The target is a DUF2218 domain-containing protein.

Target sequence: MPLSRAEIATPSGERLMSRLCQHWAHKFDVEQSEQQATITFEAGTCLMYAEPERLLVSIETLEEEHLDQLEGVVESHLVRMAKDEPLEIVWEN

Starting nanobody, numbered sequentially along the chain: DVQLVESGGGSVQAGGSLRLSCAASGKTIRNFSMGWFRQAPGKEREGVAAGIGSSSATYYADSVKGRFTVSLDNAENTVYLQMNSLKPEDTALYYCAARELFSGSRKRVTKGQYWGQGTQVTVSS

This is the structural model for those sequences.
Amino acid sequence: MPLSRAEIATPSGERLMSRLCQHWAHKFDVEQSEQQATITFEAGTCLMYAEPERLLVSIETLEEEHLDQLEGVVESHLVRMAKDEPLEIVWEN
Amino acid sequence: DVQLVESGGGSVQAGGSLRLSCAASGKTIRNFSMGWFRQAPGKEREGVAAGIGSSSATYYADSVKGRFTVSLDNAENTVYLQMNSLKPEDTALYYCAARELFSGSRKRVTKGQYWGQGTQVTVSS
Repeated sequence: MPLSRAEIATPSGERLMSRLCQHWAHKFDVEQSEQQATITFEAGTCLMYAEPERLLVSIETLEEEHLDQLEGVVESHLVRMAKDEPLEIVWEN
Repeated sequence: DVQLVESGGGSVQAGGSLRLSCAASGKTIRNFSMGWFRQAPGKEREGVAAGIGSSSATYYADSVKGRFTVSLDNAENTVYLQMNSLKPEDTALYYCAARELFSGSRKRVTKGQYWGQGTQVTVSS
């Protein structure tokens, strides 16, 4: 299963995770419990785990092409929702 | 670590149905991403369907969407693939795959993927 992970240094992990979940809740299946959330797209899943000083993100797909597409989608939305907070997002495969 | 054993394969006429099972042992599937993959002779292995043990949500390859349903049963520690409206093109060796994910109590998840030995599905015209 194609997999990408990012460990994002941020004090805003829970807020960013909640904003992503709210943004996509009407379009995709979103599940959230405690400090963890799962967003299931048509082509894969995004699993998030929020800690006080970081947000852990994992993306899995059935195909490598879809993995690259979802990385871009998730990253662009996180950056926009962070507004003026700079995020450094490095995807590891 | 974790062991995966597929079952439920067999031969069926086009339009028929089969249900595959993937029994996991060693660890609970609740903390895993679980998926079904298939490989026909002379072709590359392709993803079929997947889900996460802590979630009810699933996703599918376009070629099986609407015909196949993956489900995870945490109480039985088993993953299923319900295959309906089978076509000759679905003929393949079907594999169960698993990868441990991070959870609320864990900060890191080890890399690595576990595979079963596969179960054969043959669909005749």

All structures and effects described here were predicted by computation, and none was measured.

## Mutant 1

G35R, I52T and L101Y were made in the starting nanobody, the first template. Gly35 in CDR1 grazed the target's Met1, Ile52 in CDR2 packed against its Thr45, and Leu101 in CDR3 lay on its Leu47. The modelled interaction became much weaker, with no reliable binding pose. Arginine may have been too large for a glycine's space, but the three effects could not be separated.

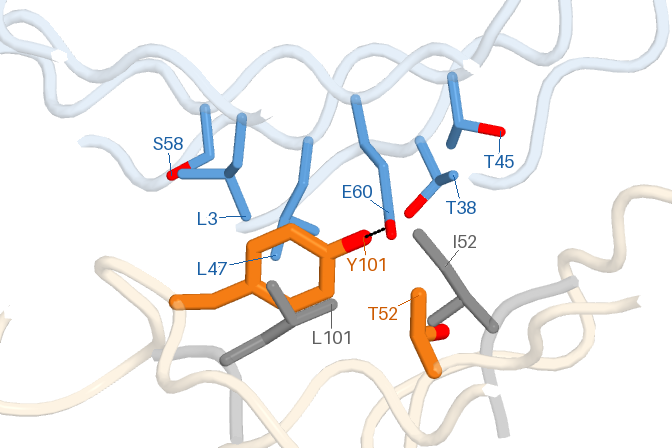
L101Y and I52T near target Thr45 and Leu47, with old side chains gray, new ones orange and target residues blue. Here and below, any dashes link polar atoms that lie close in one sampled model; some don't hold up in repeat predictions, and the text doesn't count them.

## Mutant 2

N31I changed CDR1, while R106T and V109I changed CDR3. Neither Asn31 nor Arg106 had a consistent partner, and Val109 made a backbone hydrogen bond to target Arg5. Together the mutations strengthened the modelled interaction, and this mutant became the template.

Ile31 made no lasting contact, but Thr106 reached target Leu56, and Ile109 packed on target Leu3 and Ser58. The binder's Phe32 settled onto target Thr45 and Leu47, while its Phe102 left Leu47 and Tyr49. Better coverage of the exposed leucines on the target's strands plausibly helped, though no one mutation could be credited.

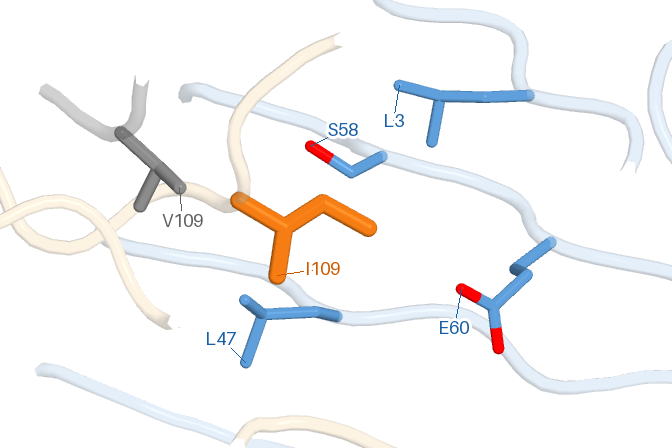
V109I in superposed models, with target Leu3, Leu47, Ser58 and Glu60.

## Mutant 3

A57K was paired with K111Y. Ala57 in CDR2 rested on target Asp29 and Thr40. Lys111 in CDR3 lay along target Leu3 and the like-charged Arg5, and hydrogen-bonded to the backbone of Asn93. The result was a far weaker modelled interaction and no credible pose. Both changes looked reasonable by charge alone, so crowding or the lost hydrogen bond may have mattered more.

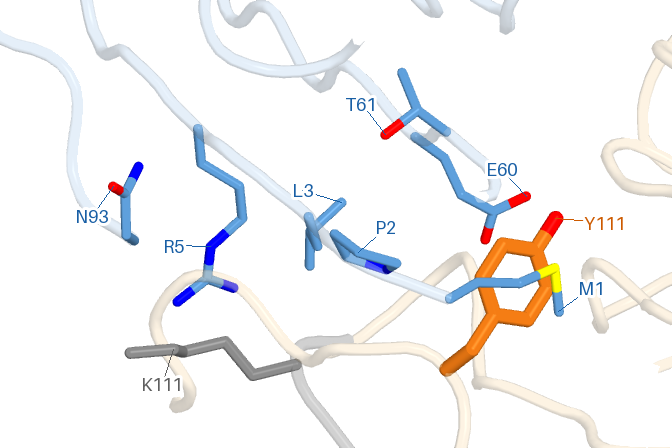
K111Y in superposed models, with target Leu3, Arg5 and Asn93.

## Mutant 4

A57S added just a hydroxyl to the alanine that touched target Asp29 and Thr40. The modelled interaction grew stronger, and the serine was carried forward. Ser57 kept the Thr40 contact, and the binder's Lys65 gained a salt bridge to target Glu42. A small polar side chain probably suited this polar patch, although its own contacts in this model did not explain the gain.

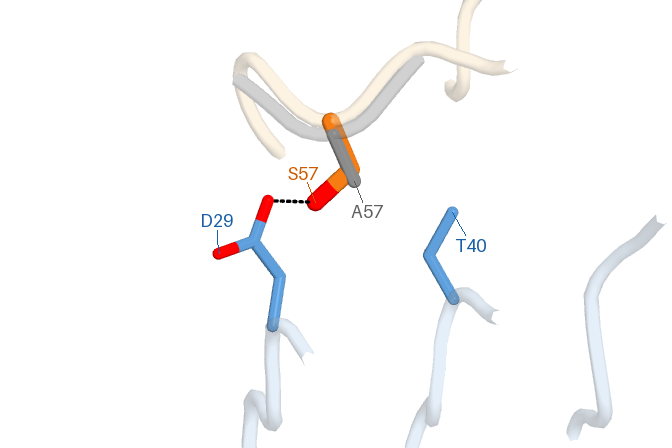
A57S beside target Asp29 and Thr40.

## Mutant 5

G35V, S55E and R99F touched all three CDRs. Gly35 lay at the fringe of target Met1, and Ser55 against target Glu31. Arg99 hydrogen-bonded to the target's Met1 backbone, packed on Leu3 and formed a salt bridge with Glu60. No dependable pose emerged, and the modelled interaction was greatly weakened. Phenylalanine could supply neither of arginine's polar bonds, and Glu55 would have faced another acid; either might have contributed, as might the added bulk at 35.

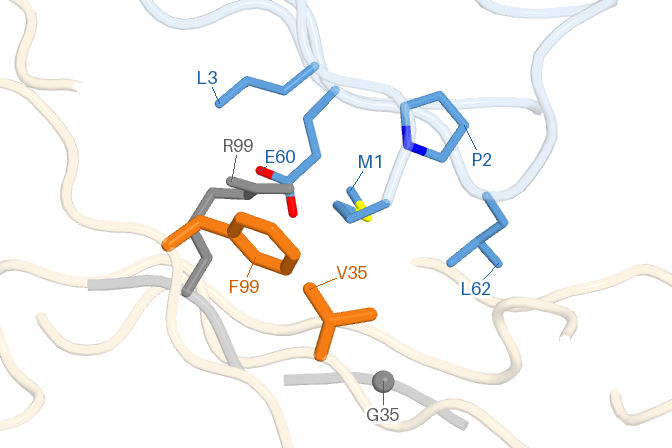
R99F and G35V near target Met1, Leu3 and Glu60.

## Mutant 6

S33T in CDR1 came with Q113Y in CDR3. Ser33 hydrogen-bonded to target Glu60, and Gln113 to the backbone of target Met1. This pair left the modelled interaction much weaker, without a well-defined pose. Threonine retains a hydroxyl, but its methyl could have disturbed the geometry, and tyrosine is a poor mimic of glutamine's amide. Which mattered more remained unclear.

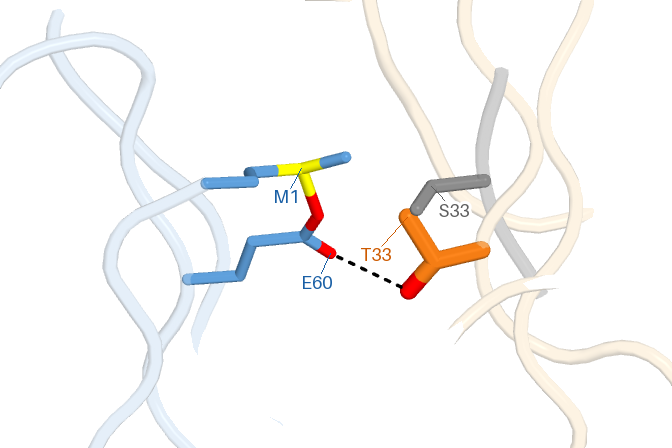
S33T with target Met1 and Glu60.

## Mutant 7

R99P, T106Y and I109L all fell in CDR3. Arg99 engaged target Met1, Leu3 and Glu60, whereas Thr106 had no stable partner in this template. Ile109 packed on target Leu3, Leu47 and Ser58, with its backbone bonded to Arg5. The modelled interaction weakened sharply, and no pose could be trusted. Proline removes arginine's charge and constrains the backbone, which made it a likely, though unproven, cause.

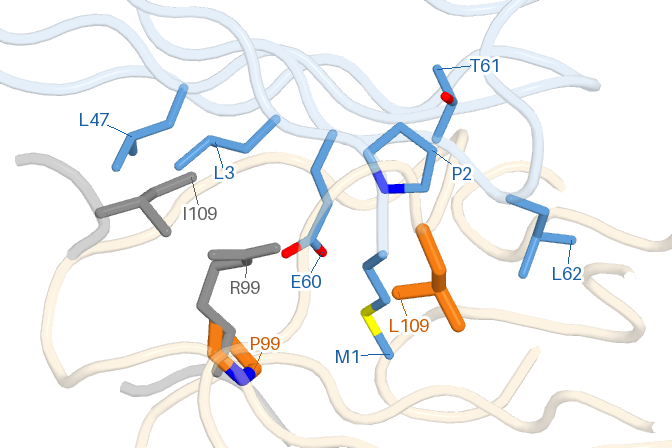
I109L and R99P in superposed models, with target Met1, Leu3, Leu47 and Glu60.

## Mutant 8

R99Y alone replaced the arginine that linked the target's Met1 backbone, Leu3 and Glu60. The modelled interaction was far weaker for it.

Tyr99 packed on target Met1 and Leu3 but made neither the hydrogen bond nor the salt bridge. The binder's Phe32 also lost target Thr45, Leu47 and Glu60. New hydrogen bonds, from binder Ser56 to target Glu31 and binder Tyr59 to target Glu60, did not compensate. Position 99 appeared to need arginine's polar bonds as well as packing, consistent with the phenylalanine and proline mutants.

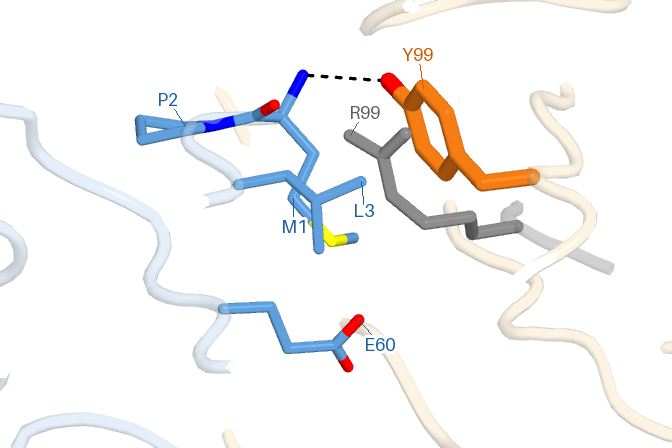
R99Y among target Met1, Pro2, Leu3 and Glu60.

## Mutant 9

I31L moved the branch point of a CDR1 side chain that had no persistent target contact. The modelled interaction weakened. Leu31 found no partner either, but neighbouring Phe32 came away from target Thr45, Leu47 and Glu60, while the binder's Leu101 and Phe102 moved onto Leu47. The effect seemed indirect: isoleucine may have helped shape the loop that presents Phe32.

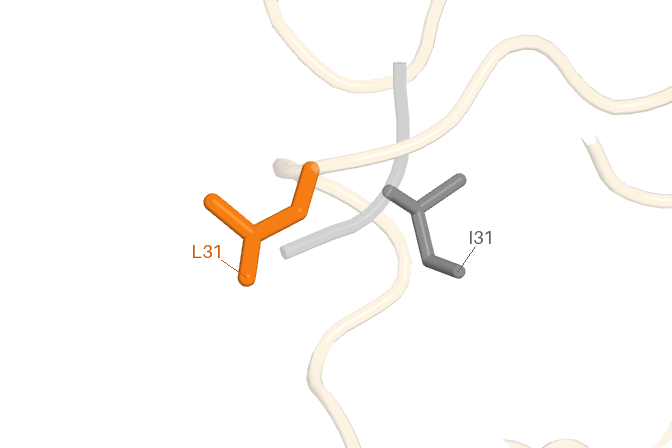
I31L in superposed models, with no target residue near enough to show.

## Mutant 10

S33G removed the side chain that hydrogen-bonded to target Glu60. A large drop in the strength of the modelled interaction followed. Gly33 held no contact, binder Phe32 lost Glu60, and framework Phe37 lost target Leu62, despite some gains along CDR3. The hydroxyl was probably an important anchor, although glycine may also have loosened the loop. Taken with the threonine mutant, this suggested a specific fit for serine.

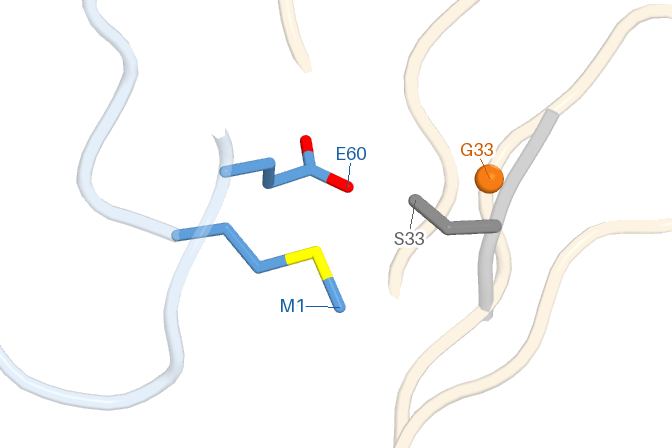
S33G near target Met1 and Glu60.

## Mutant 11

A97T and L101M altered two CDR3 residues that only brushed the target, Ala97 at Met1 and Leu101 at Leu47. The modelled interaction came out stronger, and both mutations entered the template.

Thr97 now packed on target Met1, and Met101 on target Leu47. The binder's Gln113 also packed against Met1, and its Arg108 formed a salt bridge with target Glu92. A little more volume at 97 and a longer, flexible chain at 101 plausibly closed small gaps, though neither was tested alone.

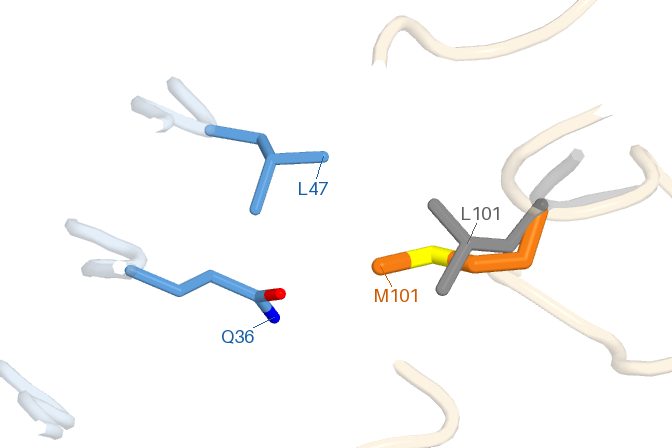
L101M beside target Gln36 and Leu47.

## Mutant 12

This mutant combined S57V, T97R and Q113R. In the current template Ser57 hydrogen-bonded to target Asp29 and touched Thr40. Thr97 and Gln113 both packed on target Met1, with Gln113 also bonding to its backbone. The modelled interaction fell away steeply, leaving no convincing pose. Valine lacks serine's hydroxyl, and two more arginines near Arg99 may have brought too much bulk and charge to the target's N-terminus.

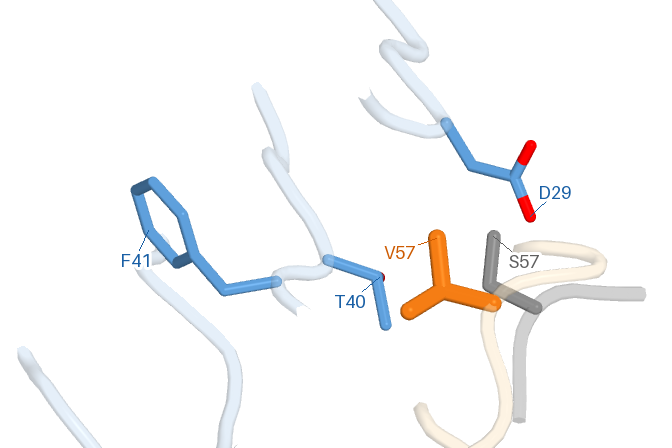
S57V in superposed models, with target Asp29, Thr40 and Phe41.

## Mutant 13

I52R and S55P in CDR2 were joined by R108F in CDR3. Ile52 packed on target Thr45, and Ser55 skimmed target Glu31. Arg108 lay against target Leu56 and the like-charged Arg5, forming a salt bridge with Glu92. The modelled interaction was essentially unchanged, so the template stayed.

Arg52 formed salt bridges with target Asp29 and Glu31 and hydrogen bonds with Thr38, Thr40 and Thr45. Pro55 made no regular contact, and Phe108 packed on target Arg5, Ala6 and Glu92. Meanwhile, binder Phe32 lost target Glu60, Ser57 lost Thr40, and Thr97 lost Met1. These losses, together with the cost of stripping water from charged groups, may have offset the new polar network.

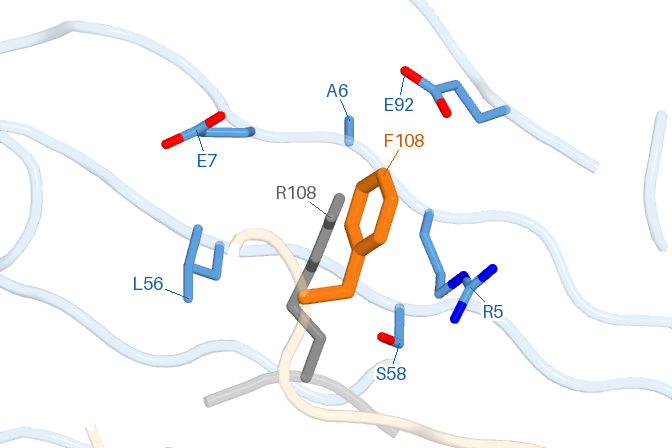
R108F with target Arg5, Ala6, Leu56 and Glu92.

## Mutant 14

F32Y, S54Y and Y59I came next. Phe32 in CDR1 covered target Thr45, Leu47 and Glu60, and Ser54 in CDR2 just reached target Glu31 and Thr38. Tyr59, also in CDR2, spanned target Ala43, Gly44, Thr45, Thr61 and Leu62, and hydrogen-bonded to the Glu60 backbone. These mutations made the modelled interaction much weaker.

Tyr32 and Tyr54 gained hydrogen bonds to target Thr45 and Thr38 respectively, but Ile59 retained only Gly44 and Leu62. The binder's Glu46 also approached the like-charged target Glu63, and its Arg108 lost the salt bridge. Removing the broad ring and hydroxyl at 59 was the likeliest cause, though it was not isolated.

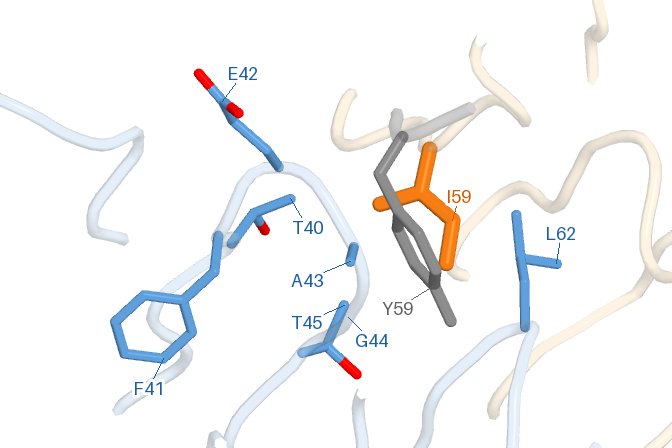
Y59I against target Ala43, Gly44, Thr45 and Leu62.

## Mutant 15

T58S in CDR2 accompanied R108W and T110I in CDR3. Thr58 lightly touched target Thr40, Arg108 contacted target Arg5, Leu56 and Glu92, and Thr110 grazed target Leu3 and Arg5. The modelled interaction held about level, and none of the three was kept.

The new serine remained peripheral, while Trp108 spread over target Arg5, Ala6, Glu7 and Leu56. Ile110 packed on target Leu3, Leu47 and Ser58, the patch used by Ile109. Binder Ile109 in turn lost Leu3, Met101 lost Leu47, and Lys107 lost target Tyr49. The loop seemed to have traded one set of contacts for another.

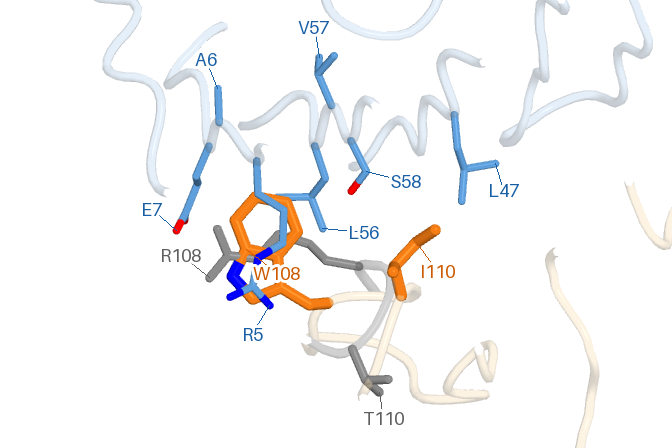
R108W and T110I with target Arg5, Glu7, Leu47, Leu56 and Ser58.

## Mutant 16

R108D reversed the charge of the residue that lay on target Arg5 and Leu56 and paired with Glu92. This gave a weaker modelled interaction.

Asp108 touched only target Arg5, without a salt bridge. Binder Ile109 shifted toward target Tyr49 and Leu56, losing Leu3 and its backbone bond to Arg5, and Lys107 left Tyr49. The aromatic mutants had held level without the Glu92 salt bridge, albeit alongside other mutations. Aspartate was therefore perhaps too short to pack well, or unwelcome near target Glu7 and Glu92.

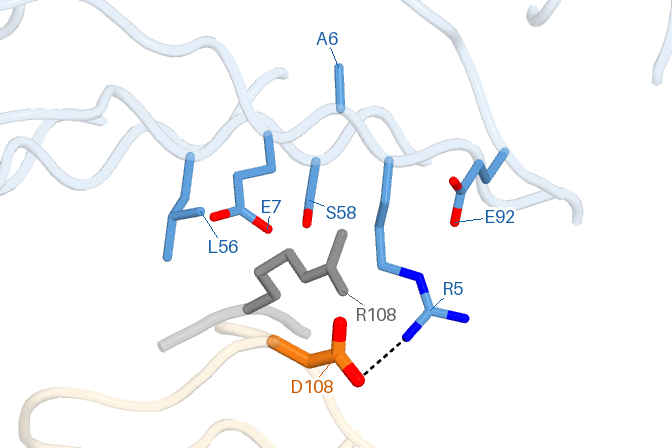
R108D near target Arg5, Glu7, Leu56 and Glu92.

## Mutant 17

T106R and I109V restored two starting residues, and Q113N shortened a side chain. Thr106 skirted target Arg54 and Leu56, while Ile109 packed on target Leu3, Leu47 and Ser58 and bonded to Arg5 through its backbone. Gln113 both packed on and hydrogen-bonded to target Met1. The modelled interaction became far weaker, with no reliable pose. Because Arg106 and Val109 had supported a pose at the start, asparagine's shorter reach was a suspect, though the reversions may also have contributed.

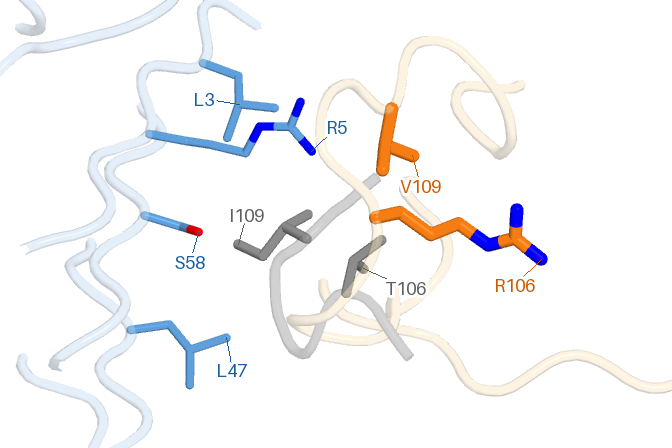
I109V and T106R in superposed models, with target Leu3, Arg5, Leu47 and Ser58.

## The final design and the target's preferences

The best design was mutant 11, carrying N31I, A57S, A97T, L101M, R106T and V109I. Its modelled interaction was much stronger than the starting nanobody's, and its interface was predicted with confidence.

Final sequence: DVQLVESGGGSVQAGGSLRLSCAASGKTIRIFSMGWFRQAPGKEREGVAAGIGSSSSTYYADSVKGRFTVSLDNAENTVYLQMNSLKPEDTALYYCTAREMFSGSTKRITKGQYWGQGTQVTVSS

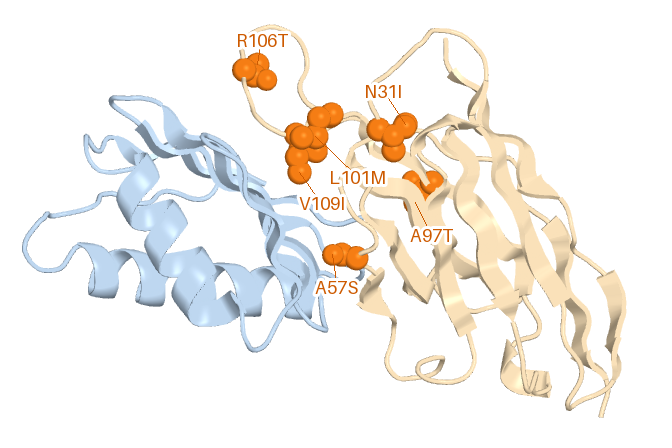
The whole final complex, with the target pale blue, the binder pale orange and side chains that differ from the start as orange spheres.

The predictions favored a polar anchor around the target's Glu60 and N-terminus. Binder Ser33 and Arg99 both engaged Glu60, and replacing either alone was very costly. Gln113 bonded to the target's Met1 backbone, and every mutant lacking it lost a reliable pose, although each carried other mutations.

Around that anchor, the models preferred closely fitted packing: binder Phe32, Met101, Phe102 and Ile109 around target Leu47, Thr97 and Phe37 on target Met1, and Tyr59 across the loops bearing target Ala43 and Leu62. They also favored a small polar serine at 57, facing target Asp29, and isoleucine over leucine at 31 despite its lack of direct contact. Position 108 appeared to accept a large side chain, either basic or aromatic.

The predictions argued against aspartate at 108 and against exchanging the anchor's polar bonds for packing. More tentatively, they disfavored enlarging Gly35, crowding the target's N-terminus with arginines, or shrinking Tyr59. Extra contacts brought no predicted gain when existing ones were displaced.